Design review: a minibinder for a DUF6916 domain-containing protein

The target is a DUF6916 domain-containing protein from Alphaproteobacteria, and the sequence shown may be one domain of it.

Target sequence: MKLPTPEDFEPWVGKVVRVLTVPEPVEVRLLRLHRKAHLVNEFREPFTLIFESPETVYLLDETYEFDCGNGGPYPIAISQLQPRPGQPRLYQATFC

Starting binder sequence: FLESILRDEDKFLGFATAVLEFAPKKEKKEVVRRLERILRKDPDISRQIRAMFRNFKIDVEMLLSA

Computed backbone of the complex, before any changes:
């Protein structure tokens, strides 16, 4: 398995991906990809993914397998962002 | 030194990026071990930095197996 790059996720921005939870997978949307372009290095451009889920789906601060339909599943550690009542839940993953 | 970078996302990002790019495999492994030990002992480190560390650890593990 290769290190994930921002190019691996860019085709999926705005699309639904599957998180391979038990007993059933859940669906989340890849809402945004933010590149840290001002800190580009020769190894891998750092980047952040923002995922969105319905309020009824609650993911923990854990590593989950994300299935984007190409080259995955990817092990991605997420953290929850500040909840906003009546809004979808947001999760962040940052890669160095 | 390591304790201070675990309290600032930008410092952690810069440090972890440099480790991934430049450190030999043995040093990558040692950095992961030391950071993990600090994270276990310090409850004040943010959930965001803990998640960044988990992704960094996964990256190191992939590079070590290559």
């Amino acid at each position: 398995m290769k290190l994930p790059t921002p190019e691996d996720f860019e085709p999926w921005v705005g699309k639904v991906v599957r998180v391979l939870t038990v007993p059933e997978p859940v669906e989340v949307r890849l809402l945004r990809l933010h590149r840290k372009a001002h800190l580009v290095n020769e190894f891998r451009e750092p980047f952040t993914l923002i995922f969105e889920s319905p309020e009824t789906v609650y993911l923990l601060d854990e590593t989950y397998e994300f299935d984007c339909g190409n080259g995955g599943p990817y092990p991605i550690a997420i953290s929850q962002l500040q909840p906003r009542p009546g809004q979808p839940r947001l999760y962040q993953a940052t890669f160095c | 030194f390591l304790e201070s970078i675990l309290r600032d996302e930008d410092k952690f990002l810069g440090f972890a990026t440099a480790v991934l790019e430049f450190a030999p495999k043995k040093e990558k492994k040692e950095v992961v071990r030391r950071l993990e030990r600090i994270l276990r002992k310090d409850p004040d480190i943010s959930r965001q930095i803990r998640a960044m560390f988990r992704n960094f650890k996964i990256d190191v593990e992939m590079l070590l197996s290559a």

Every structure and every verdict in this document is computed; none is a laboratory measurement of affinity.

The first variant combines L20H, D59N and L63F. In the starting binder, L20 on helix 2 sits against the target's F43 and C96. On helix 4, D59 forms a salt bridge with the target's R44 and touches its L3, while L63 rests on L3 and F43. The variant is far less likely to bind, by the model, so the parent sequence is unchanged. The model finds no trustworthy placement from which to read new contacts. L20H may contribute by putting a polar ring where a greasy side chain met F43 and C96, but the three mutations cannot be separated.

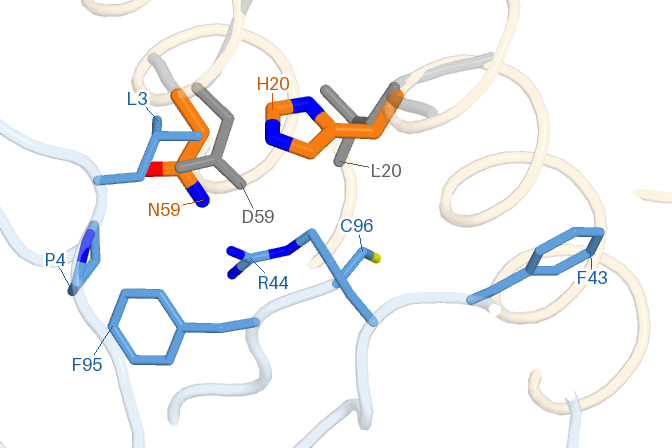
D59N and L20H, with the old side chains in gray, the new ones in orange and target residues including L3, F43, R44 and C96 in blue. Dashes in these pictures mark polar contacts in a single prediction; the discussion ignores those that don't recur across predictions.

The next variant carries L13I, F22L and M62I. Binder L13, on helix 2, touches the target's K36, P46 and C96. F22, on the same helix, has no lasting contact with the target. M62, on helix 4, lies against the target's M1, L3 and P75. Computed binding goes up, and all three mutations enter the parent sequence. I13 keeps its neighbors and adds T94, L22 still touches nothing on the target, and I62 trades P75 for K2 while holding M1 and L3. Perhaps the branched isoleucines suit these largely greasy surroundings, though the gain belongs to the set.

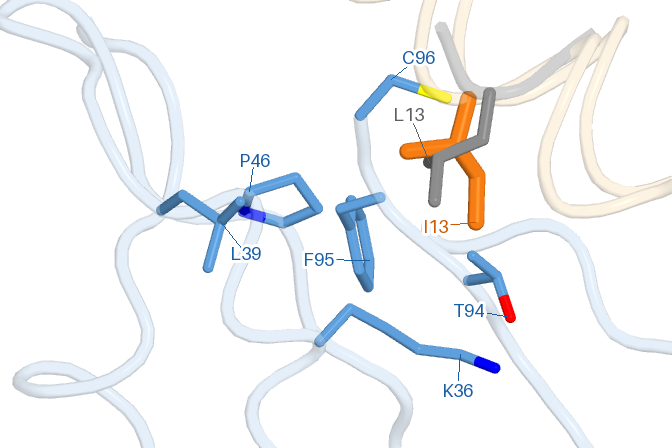
L13I beside target residues K36, P46, T94 and C96.

A16G and A18L come next, both on helix 2. A16 touches the target's C96, while A18 makes no steady contact with the target. The pair is favored by the calculation, and both mutations are carried forward. G16 now only grazes C96, and L18 still has no target partner. Elsewhere, binder R47 settles against the target's D61, and A51 against I78. These small shifts do not explain the improvement well, and neither mutation can be credited alone.

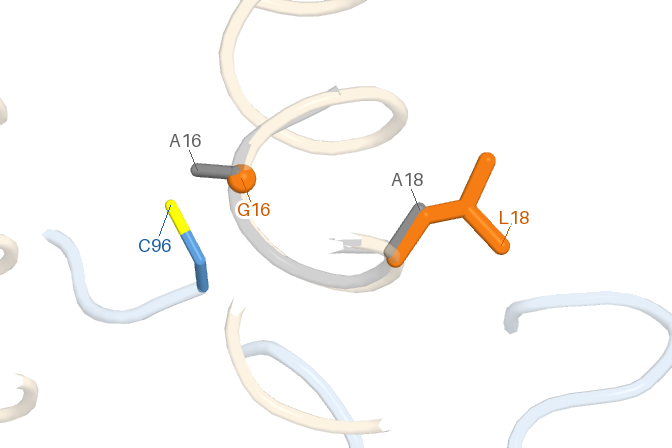
A16G and A18L near target residue C96.

G14I, D44S and Q48S are then combined. Neither G14, on helix 2, nor D44, in a loop, has a steady target contact; Q48, on helix 4, lightly meets the target's S79, Q80, L81 and Q92. By the model, binding is about as likely as before, and the parent sequence stays. I14 and S44 gain no partner, and S48 keeps only light contact with S79 and Q92. Binder A51 gains contact with the target's A77, but D10 loses a salt bridge with K36 and R47 no longer rests on D61. Those gains and losses may roughly cancel.

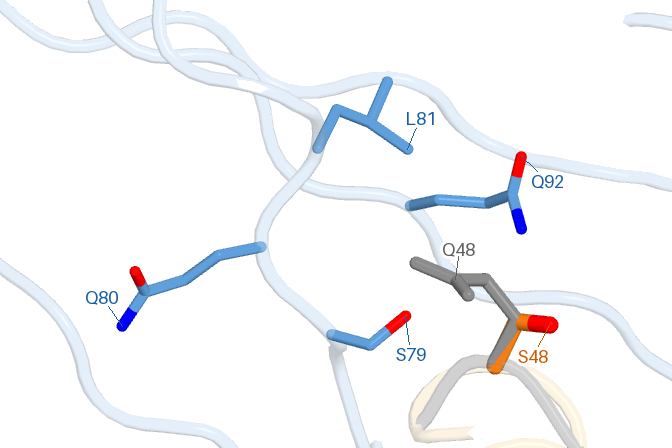
Q48S alongside target residues S79, Q80, L81 and Q92.

Another variant joins E21N + L22E + Q48P. E21, on helix 2, leans on the target's F43; L22, next to it, touches nothing steadily; Q48 makes the light contacts already described. This combination is strongly disfavored by the calculation, and the parent sequence stays. The interface cannot be modelled with confidence, so no new contacts can be named. Proline tends to disrupt helices, which makes Q48P a likely contributor, but the other two mutations remain possible causes.

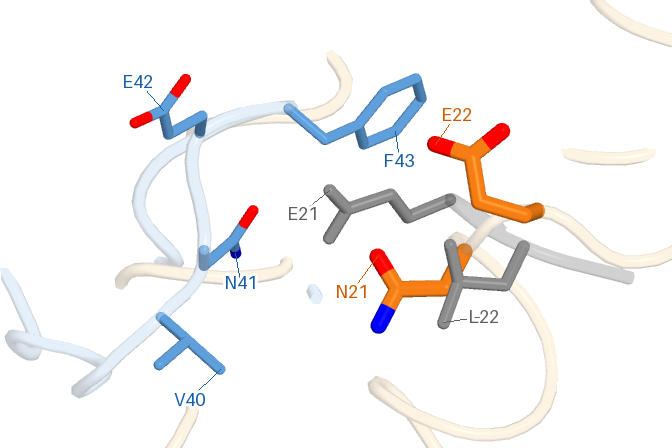
E21N and L22E laid onto the earlier design's pose, with target residues V40, N41, E42 and F43.

Now E9D, I62E and L63F are tried together. E9 sits in a loop and lightly meets the target's Q92. On helix 4, I62 touches M1, K2 and L3 of the target, and L63 touches L3. Together the mutations are expected to hurt badly, and none is kept. The model offers no dependable pose. A plausible reason is that I62E places a charged group where a greasy one lay against M1 and L3, although L63F could matter too.

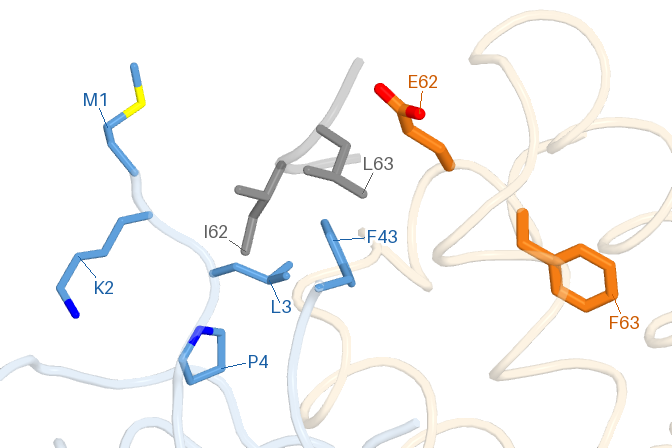
I62E and L63F laid onto the earlier design's pose, near target residues M1, K2, L3 and F43.

M52N and D59N both fall on helix 4. M52 lies against the target's T94 and C96, and D59 again pairs with R44 while touching L3. Computed binding drops sharply, leaving the parent sequence in place. With no reliable pose, the new contacts are unknown. Replacing methionine with short, polar asparagine probably costs greasy contact near C96, but D59N comes along with it.

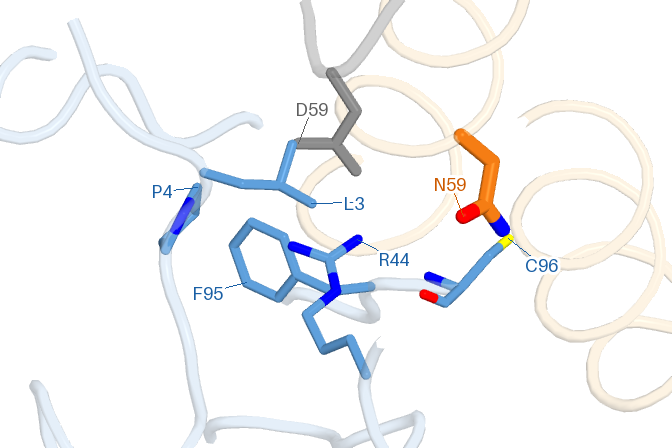
D59N laid onto the earlier design's pose, with target residues L3, R44, F95 and C96.

F12Y and M52F change one residue on each of two helices. F12, on helix 2, rests on the target's C96; M52, on helix 4, touches T94 and C96. By the model, this variant is much less likely to bind, and the parent sequence is retained. Its placement is too uncertain to interpret. The rigid ring of M52F may fit poorly where a flexible methionine did, but F12Y also adds a polar hydroxyl, and the result does not tell them apart.

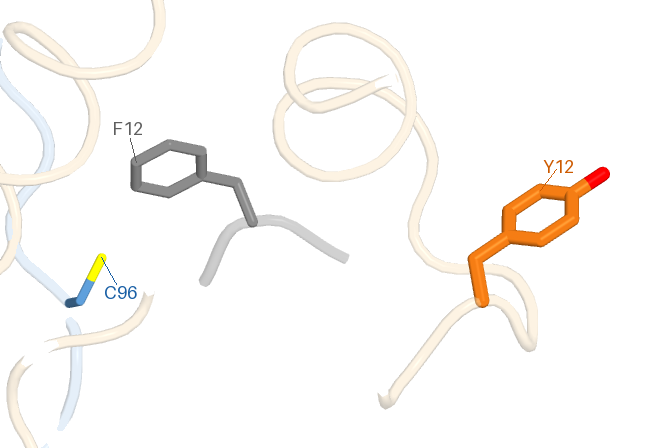
F12Y laid onto the earlier design's pose, near target residue C96.

Three helix 4 mutations follow: Q48Y, M52N and N55I. Q48 has its light contacts with S79, Q80, L81 and Q92, and M52 touches T94 and C96. N55 hydrogen-bonds through its side chain to the target backbone at A77 and T94, and also touches A77 and F95. The trio is expected to hurt severely and is not carried forward. No convincing pose emerges. Isoleucine cannot make the side-chain hydrogen bonds of N55, a likely part of the loss, though Q48Y and M52N confuse the picture.

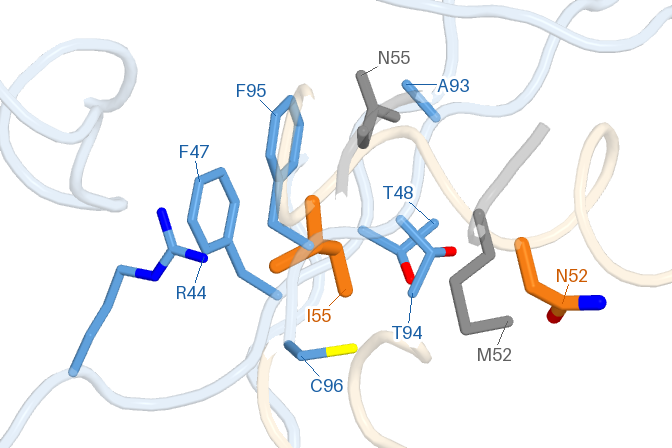
N55I and M52N laid onto the earlier design's pose, near target residues including A93, T94, F95 and C96.

The next combination is E21I, D59G and L63A. E21 leans on the target's F43, D59 pairs with R44 and touches L3, and L63 touches L3. The calculation disfavors the set by a wide margin, so the parent sequence does not change. The model gives no usable interface. L63A leaves a much smaller greasy surface to meet L3, which may be part of the problem, but it is not isolated.

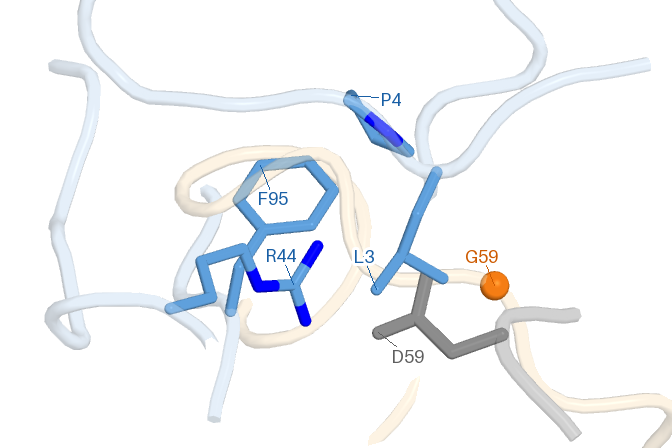
D59G laid onto the earlier design's pose, with target residues L3, P4, R44 and F95.

G16L, N55F and D59I all add greasy bulk. G16 barely meets the target's C96; N55 holds the backbone at A77 and T94; D59 has its salt bridge with R44 and its contact with L3. Computed binding goes down steeply, and the parent sequence stays. Again there is no dependable placement. Phenylalanine at 55 cannot replace the asparagine side chain's hydrogen bonds, a plausible reason that leaves the other two mutations unresolved.

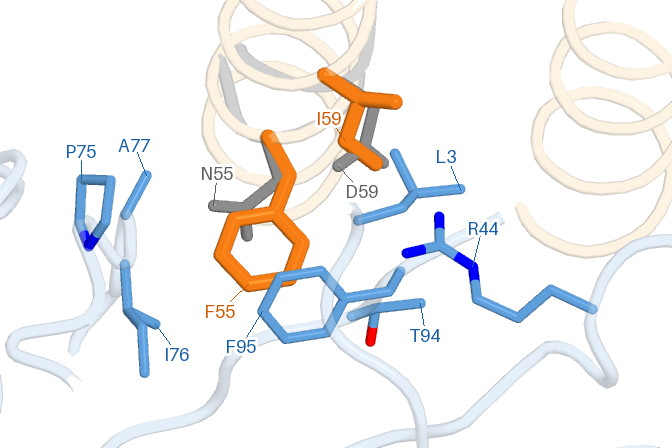
N55F and D59I laid onto the earlier design's pose, near target residues including L3, R44, A77, T94 and F95.

F12V is paired with R54S. F12 rests on the target's C96. R54, on helix 4, hydrogen-bonds through its side chain to the target backbone at D61 and I78 and lies against A77. The pair is far less likely to bind, by the model, and neither mutation is kept. The predicted pose is too unsure to supply contacts. Serine is much shorter than arginine and probably cannot span the same hydrogen bonds, but F12V also trims an aromatic contact.

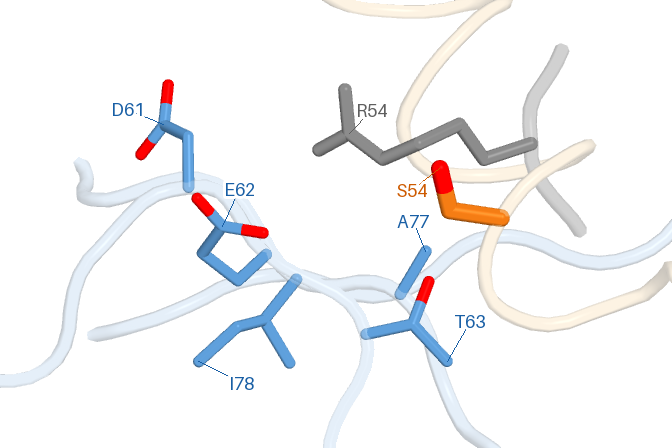
R54S laid onto the earlier design's pose, near target residues D61, E62, T63, A77 and I78.

G14I returns, this time with D59S and A66Q. G14 has no steady target contact, D59 pairs with R44 and touches L3, and A66, in a loop at the chain's end, touches nothing steadily. This variant is favored by the calculation, and all three mutations join the parent sequence. I14 now meets the target's L39 and V40, and Q66 hydrogen-bonds through its side chain to the backbone of M1. S59 only brushes L3. Binder D10 and I13 also reach L39, and T17 reaches V40, while L20 loses F43 and R47 loses its contact with D61. Greasy contact around L39 and V40 may help, but the credit is shared: G14I brought no gain in its earlier company.

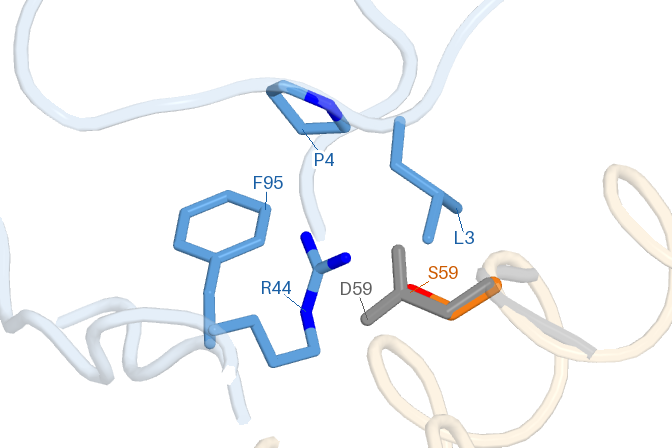
D59S beside target residues L3, P4, R44 and F95.

S59D, I62M and Q66A bring back three of the starting residues. S59 barely meets the target's L3, I62 touches M1, K2 and L3, and Q66 hydrogen-bonds to the backbone of M1. Together they are expected to hurt greatly, so the parent sequence stands. D59 regains both its salt bridge with R44 and its contact with L3, and M62 touches L3 and P75. However, A66 only grazes M1, D10 and I13 lose L39, and I14 loses V40. The lost contacts may outweigh the recovered salt bridge, though they do not fully account for so large a drop.

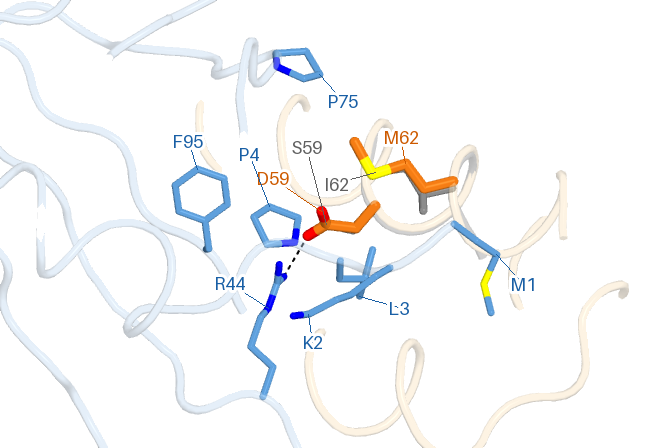
I62M and S59D near target residues including M1, K2, L3, R44 and P75.

I14F, L18I and R47E are tested next. I14 touches the target's L39 and V40, L18 now touches F43, and R47, on helix 4, forms a salt bridge with D61. Computed binding goes down, plainly but less drastically than in most of the losing variants so far, and the parent sequence is kept. F14 holds L39 but not V40, and I18 keeps F43. E47 sits near D61 with the same negative charge, a likely source of repulsion. T17 also loses R44, and A51 loses S79.

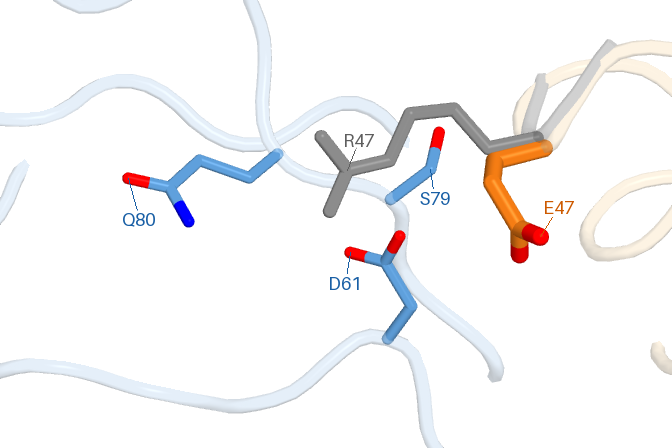
R47E near target residues D61, S79 and Q80.

G16R, L22Y and I58W form another set. G16 scarcely meets the target's C96, L22 now touches F43, and I58, on helix 4, lies against P75. The model puts this variant far below the parent sequence, which remains unchanged. No trustworthy pose is available. G16R puts a long, charged side chain where there was almost none, so crowding is a reasonable guess, with the two new aromatic residues also under suspicion.

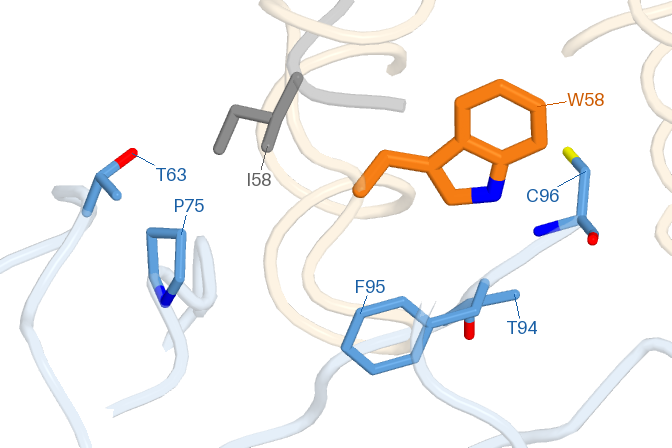
I58W laid onto the earlier design's pose, near target residues T63, P75, T94, F95 and C96.

I13F, Q48M and L63I keep or increase greasiness. I13 sits among the target's K36, L39, P46 and T94; Q48 lightly meets S79, Q80, L81 and Q92; L63 touches L3. The combination is heavily disfavored by the calculation, and the parent sequence holds. Its interface is not resolved with confidence. The larger, flat ring of I13F may not fit where isoleucine does, but none of the three mutations is tested alone.

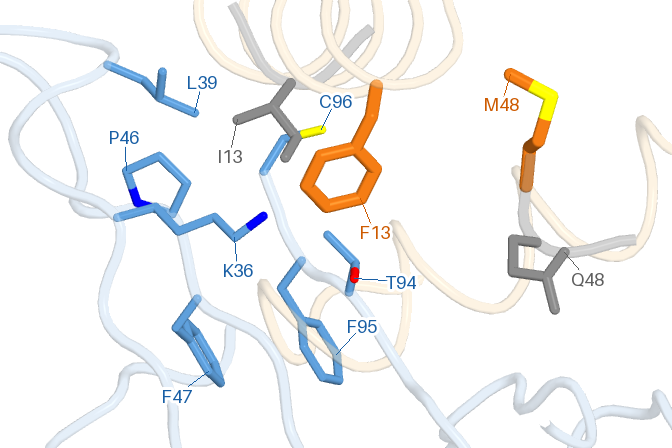
I13F and Q48M laid onto the earlier design's pose, near target residues including K36, L39, P46 and T94.

The last variant pairs E21R with I62N. E21 touches the target's F43 and R44 and hydrogen-bonds through its side chain to the backbone of R44; I62 touches M1, K2 and L3. Binding is much less likely, by the model, and neither mutation is adopted. There is no dependable pose to examine. E21R sets a positive charge near the positive R44, which probably hurts, while I62N may separately weaken a greasy contact.

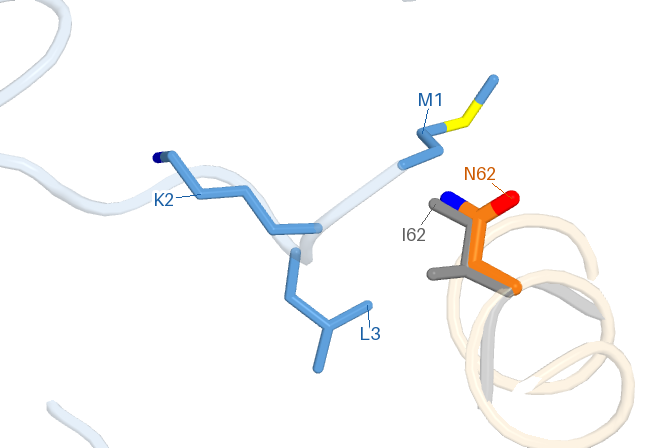
I62N laid onto the earlier design's pose, near target residues M1, K2 and L3.

The best design is therefore the parent sequence left by G14I + D59S + A66Q, which also carries L13I, A16G, A18L, F22L and M62I. It is predicted to be far better than the starting binder.

Final binder sequence: FLESILRDEDKFIIFGTLVLELAPKKEKKEVVRRLERILRKDPDISRQIRAMFRNFKISVEILLSQ

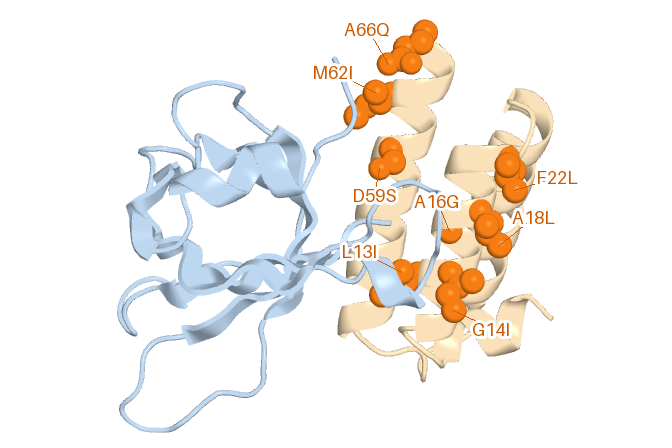
The whole final complex, with the target in pale blue, the binder in pale orange and the side chains that differ from the start as orange spheres.

For this target, the predictions favor a greasy face on helix 2. F12, I13, I14, L18, L20 and L22 meet a surface that includes the target's L39, V40, F43, P46 and C96. Position 16 is best kept small, since leucine and arginine there appear only in failing sets. E21 is worth keeping for F43 and the backbone of R44; asparagine, isoleucine and arginine all accompany large losses.

On helix 4, R54 and N55 supply side-chain hydrogen bonds to the target backbone, and the predictions favor leaving them alone. R47 suits the negative D61, so a negative charge there is best avoided. M52, I58 and L63 offer greasy contact with T94, P75 and L3 respectively, and no replacement tried at these positions comes out ahead. Position 62 calls for a greasy side chain near M1 and L3: isoleucine is in the best design, while glutamate and asparagine appear in failing sets.

Some positions are less settled. Serine at 59 accompanies a gain even without the salt bridge to R44, so that bridge does not look essential. Q66 adds a hydrogen bond to the backbone of M1. Position 48 tolerates serine at no clear cost, but proline, tyrosine and methionine all sit in failing sets. Because every variant joins several mutations, these are leanings rather than rules, and testing single mutations would be the clearest way to sharpen them.